Single changes to a minibinder against a Parcubacteria protein-tyrosine-phosphatase

The target is a protein-tyrosine-phosphatase from the Parcubacteria group.

Target sequence: MEKKLVLTVCSGNIQRSVIAQLCLSRELVNIGREAEFEVISRGIQGTMGTDDPKFPNLRYYSTEYGHTEPCLREIGIEIPVDQKATVIDEEIVERASLILVMEDDVFHTKKTPKGELMSLVAQFPEHAYKMRLFMELVGKQKDVADCYGKDDADFHRQMVMDINEGARDGIRTMIRWVEELEADKERRFGNG

Starting binder sequence: MESEEELKKRLREARFPMQYIQLAAEYGKYYGKEGWIEVLELILEVTDSEKVKEAARVILKKLR

Nothing here is measured in a laboratory: both the structures and the effect of each change are a model's predictions.

Trial 1. E26->L, in the binder's second helix, makes the design more likely to bind than the starting sequence, by the model. The glutamate forms a salt bridge with target R188, whereas the leucine rests against target Y129, and binder Y30 gains contact with target D184. A nonpolar side chain beside the aromatic ring may be worth more than the charge pair. The change is kept.

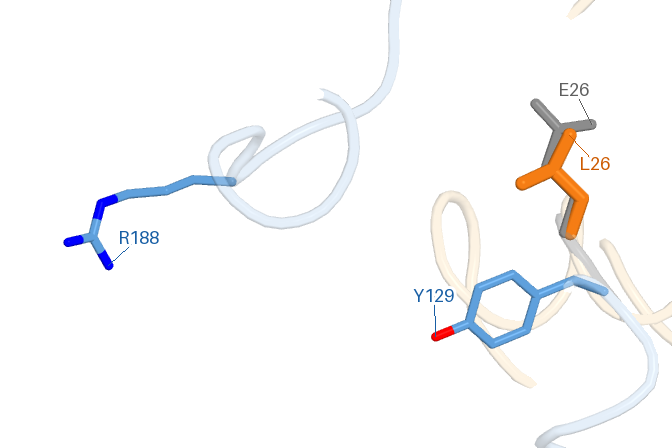
E26->L with target Y129 and R188, showing the old side chain in gray, the new one in orange and target residues in blue. Here and below, any dashes link polar atoms that lie close in one sampled model; the text counts only contacts that most of the models share.

Trial 2. Q22->R, a turn earlier, raises the predicted likelihood of binding over the best design so far. Arginine preserves the glutamine's hydrogen bond to the backbone of target M131, lies against target Y129 and adds a salt bridge to target E136. These gains apparently outweigh the nearby positive charge of target R132 and some lost packing at binder positions 16 to 18. R22 is carried forward.

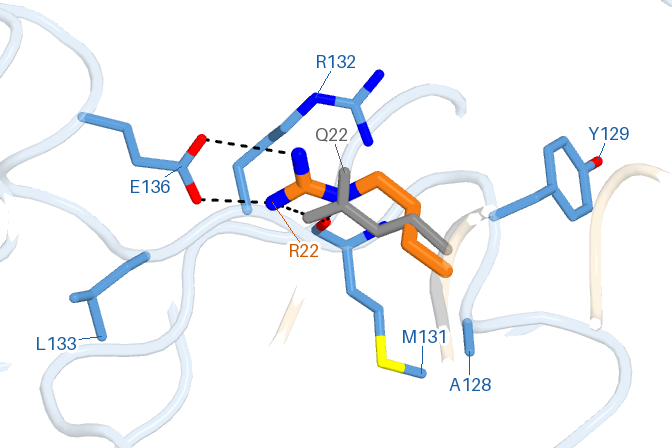
Q22->R with target Y129, M131, R132 and E136.

Trial 3. With V52->S, in the fourth helix, the model finds binding about as likely as before. Both side chains only graze target H108, which suggests that the position contributes little to the interface. Valine stays.

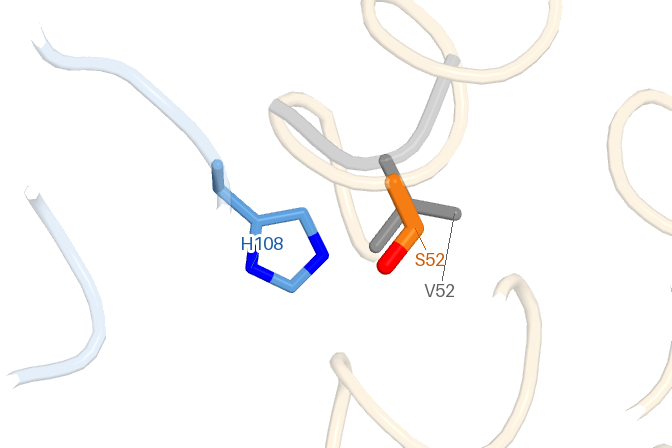
V52->S with target H108.

Trial 4. A55->M, also in the fourth helix, leaves the design far less likely to bind, by the model. Alanine sits against target V121; methionine keeps that contact and extends to target H108. The added contact does not help, perhaps because there is too little room for a long side chain. The change is dropped.

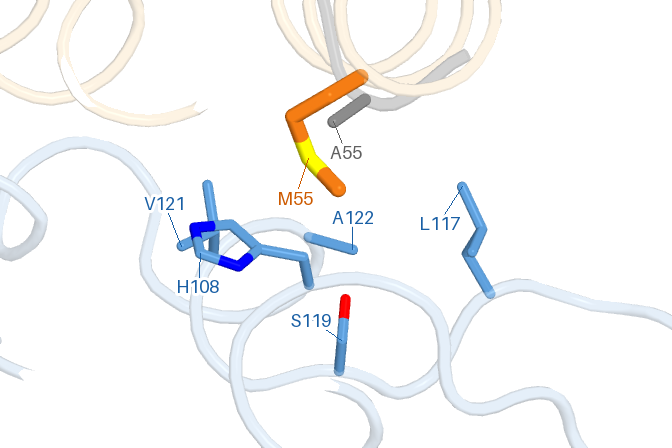
A55->M with target H108, L117, V121 and A122.

Trial 5. A55->E sharply lowers the modelled chance of binding. Glutamate hydrogen-bonds to target H108 but leaves target V121, as does binder I59, and binder E54 loses its salt bridge to target K111. Since both a nonpolar and a charged replacement fare badly, small size is probably what matters, and A55 remains.

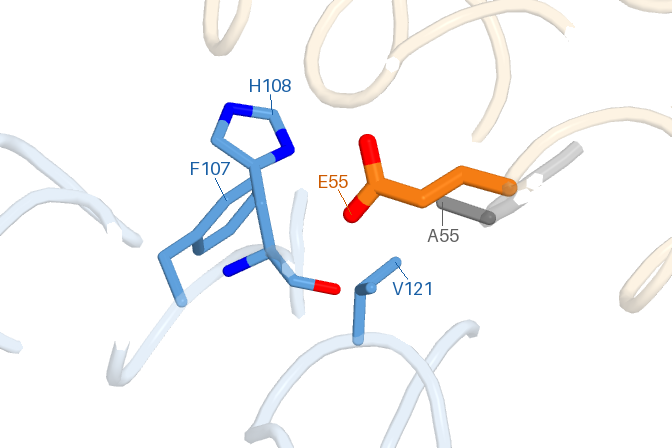
A55->E with target F107, H108 and V121.

Trial 6. After K51->G, in the same helix, binding is predicted to be much less likely. Lysine forms a salt bridge with target D104 and lies along target H108 and T109, while glycine scarcely reaches T109. Losing these interactions is a plausible cause, although glycine may also loosen the helix. K51 is retained.

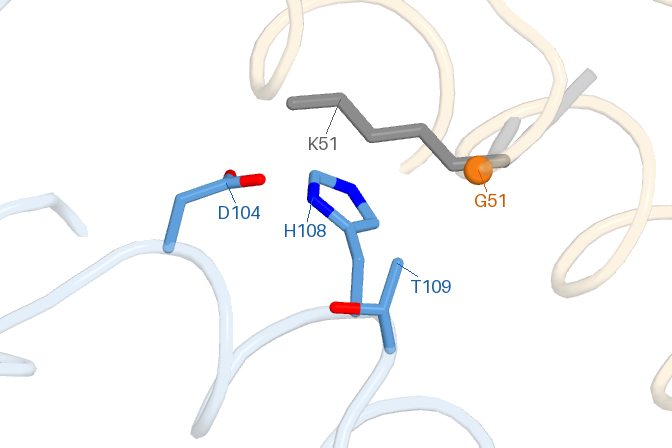
K51->G with target D104, H108 and T109.

Trial 7. F16->H, in the loop before the second helix, gives a design that the model considers far less likely to bind. Either ring contacts target Q141, so the local contacts do not explain the result. Binder A55 and I59 both lose touch with target V121, hinting that the smaller, more polar ring shifts how the binder sits. Phenylalanine stays.

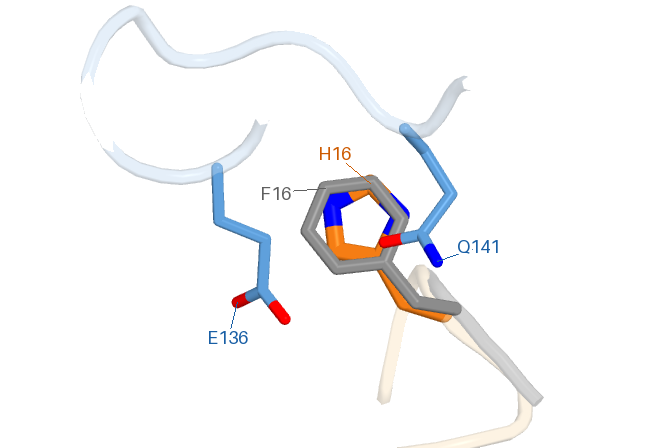
F16->H with target E136 and Q141.

Trial 8. M18->Y, in the second helix, greatly reduces the predicted likelihood of binding. Methionine nestles against target F107, R132 and L133. Tyrosine still meets F107 and L133 and adds contact with target H108 and a hydrogen bond to target E136, but it leaves R132, and binder I21 comes away from F107. The rigid ring may fit this largely nonpolar patch less well than a flexible chain, and it is not adopted.

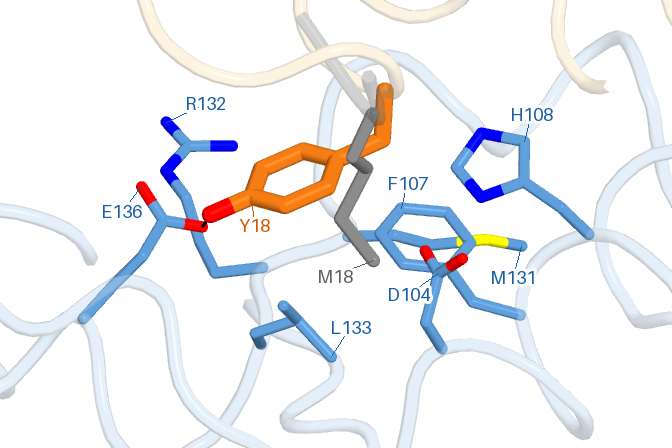
M18->Y with target F107, H108, R132, L133 and E136.

Trial 9. Y30->K, further along that helix, leaves the modelled chance of binding essentially unchanged. Tyrosine hydrogen-bonds to target D184 and leans on target R187 and F189, whereas lysine merely brushes F189. Those contacts may be dispensable, or offset by new ones such as binder M18 against target H108 and M131. The best design so far keeps Y30.

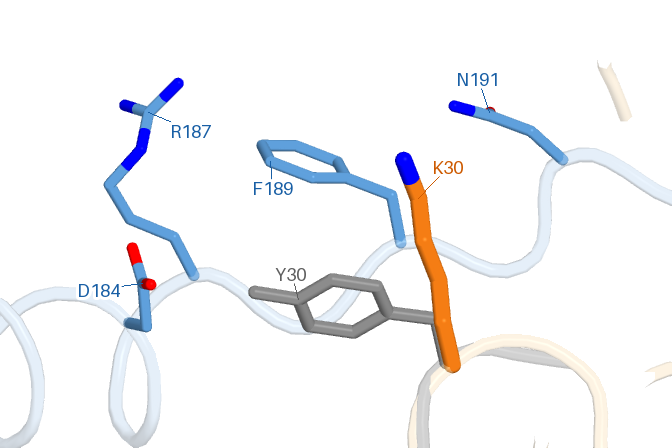
Y30->K with target D184, R187 and F189.

Trial 10. R22->M makes binding far less likely in the model's estimate. Methionine's side chain can supply neither the salt bridge to target E136 nor the hydrogen bond to the target M131 backbone, which glutamine and arginine both make. This suggests a need for a hydrogen-bond donor, but the model cannot place the variant reliably, so its contacts are unknown. R22 stays.

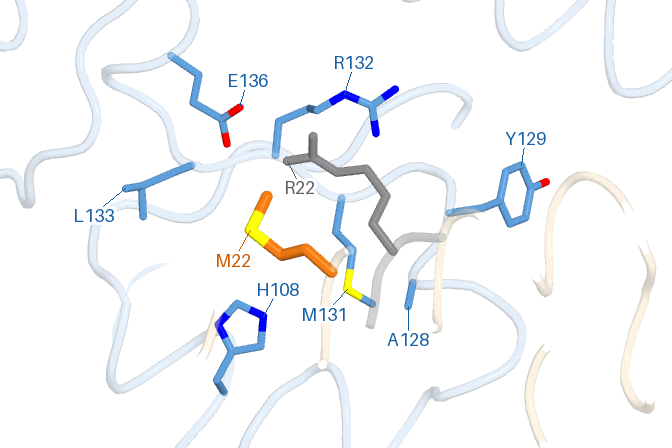
R22->M with target Y129, M131, R132 and E136.

Trial 11. With W36->Q, in the third helix, the design is more likely to bind, by the model. Tryptophan lies against target P125 and E126; glutamine instead hydrogen-bonds to the P125 backbone. Binder K29 also gains a salt bridge to target D184, although binder K51 and A55 lose contact with target H108 and V121, respectively. A polar group seems to suit this site better than a bulky ring, and Q36 joins L26 and R22.

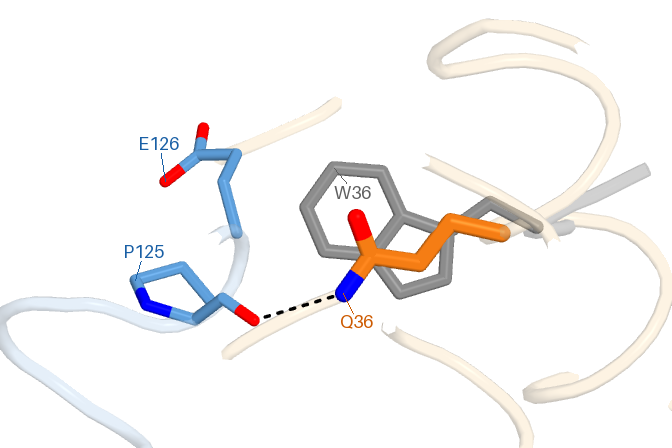
W36->Q with target P125 and E126.

Trial 12. K9->Q, in the first helix, is predicted to be far less likely to bind than the best design so far. Neither residue has a lasting contact with the target, so any effect is presumably indirect. Elsewhere, binder I21 parts from target F107, and the salt bridge between binder K29 and target D184 disappears. Lysine is kept.

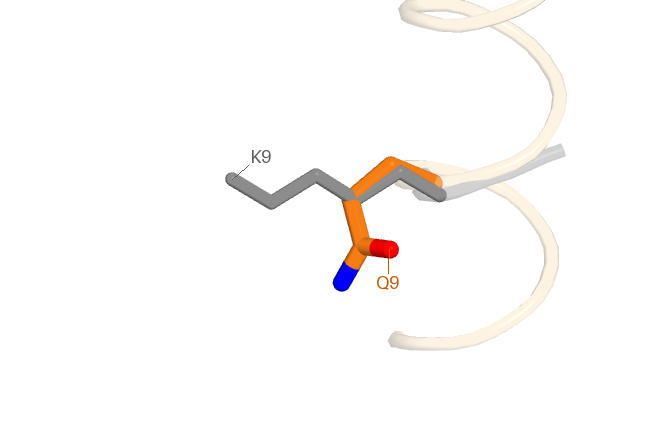
K9->Q, with no target residue near enough to be drawn.

Trial 13. M18->R brings a steep fall in the computed likelihood of binding. Arginine forms salt bridges with target D104 and E136 and a hydrogen bond to target Q141, but gives up methionine's packing against target M131 and R132. As with tyrosine, binder I21 loses target F107. New polar bonds apparently cannot replace a close nonpolar fit, so M18 remains.

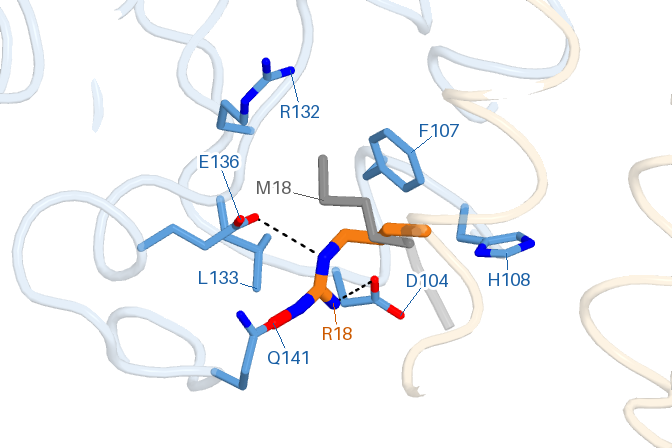
M18->R with target D104, F107, L133, E136 and Q141.

Trial 14. Y20->A, in the second helix, renders binding much less likely, according to the model. Neither side chain touches the target consistently, so direct contacts offer no explanation. Tyrosine may support the binder's own fold, which would fit the loss of binder K29's hydrogen bond and salt bridge to target D184. The change is discarded.

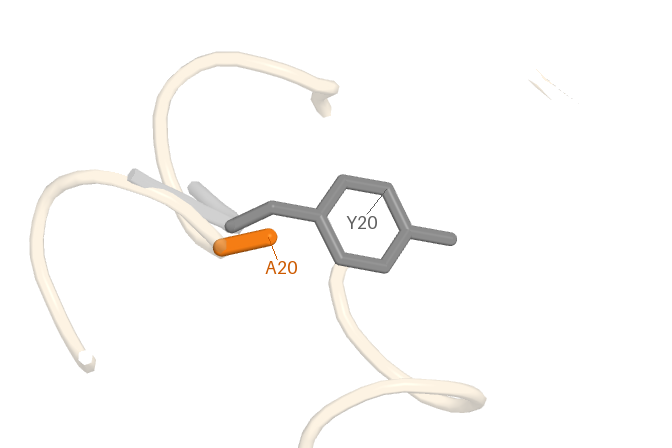
Y20->A, with no target residue near enough to be drawn.

Trial 15. M18->Y, now in the design carrying Q36, again leaves the binder far less likely to bind, by the model. Tyrosine hydrogen-bonds to target Q141 and, through its backbone, to target H108, but abandons target M131, R132 and L133. Binder I21 loses target F107, and binder R22 loses its bond to the target M131 backbone. A bulkier residue here seems to dislodge its neighbours, and methionine is retained.

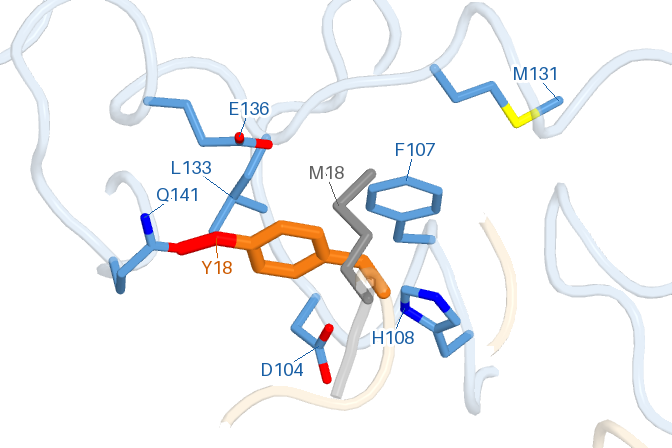
M18->Y with target F107, H108, M131, L133 and Q141.

Trial 16. P17->L, at the start of the second helix, cuts the predicted chance of binding severely. Proline only skims target H108, and the leucine variant has no dependable modelled position, so contacts cannot account for the drop. Proline's rigid backbone may help to orient binder F16 and M18. P17 stays.

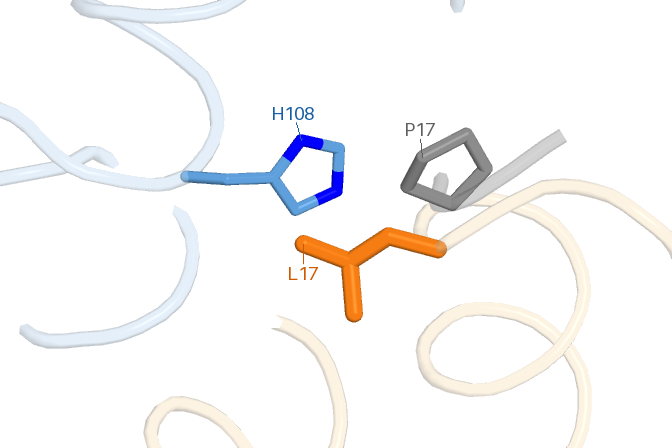
P17->L with target H108.

The best design overall is that of trial 11, which combines E26->L, Q22->R and W36->Q. By the model, it is far more likely to bind than the starting design, and its interface is predicted with confidence.

Final binder sequence: MESEEELKKRLREARFPMQYIRLAALYGKYYGKEGQIEVLELILEVTDSEKVKEAARVILKKLR

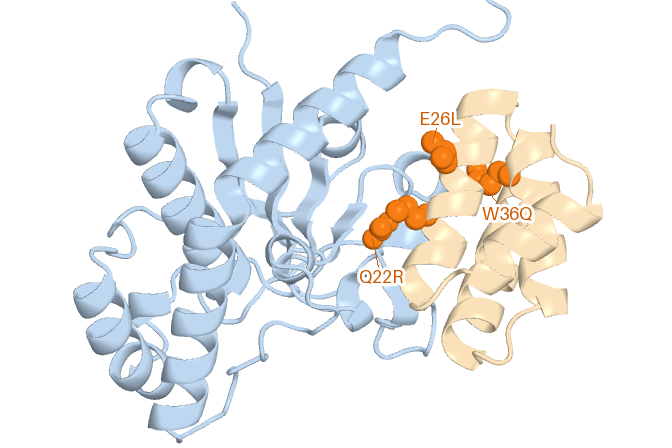
The whole final complex, with the target in pale blue, the binder in pale orange and the side chains that differ from the start as orange spheres.

The predictions favor a binder whose second helix places a flexible, nonpolar methionine at position 18 against target F107, M131, R132 and L133, with binder I21 alongside on F107. They favor a long, positive hydrogen-bond donor at 22 to reach the target's M131 backbone and E136, a nonpolar residue at 26 against target Y129, and glutamine at 36 to meet the target's P125 backbone. In the fourth helix, they favor lysine at 51 opposite target D104 and a small residue at 55 near target V121. Positions 30 and 52 tolerate the replacements tried.

The predictions argue against bulky polar residues at 18 and long side chains at 55, even when these add contacts, and against removing the polar group at 22 or the side chain at 51. They also favor leaving binder K9, F16, P17 and Y20 in place, since replacing them is costly despite their limited or absent contact with the target.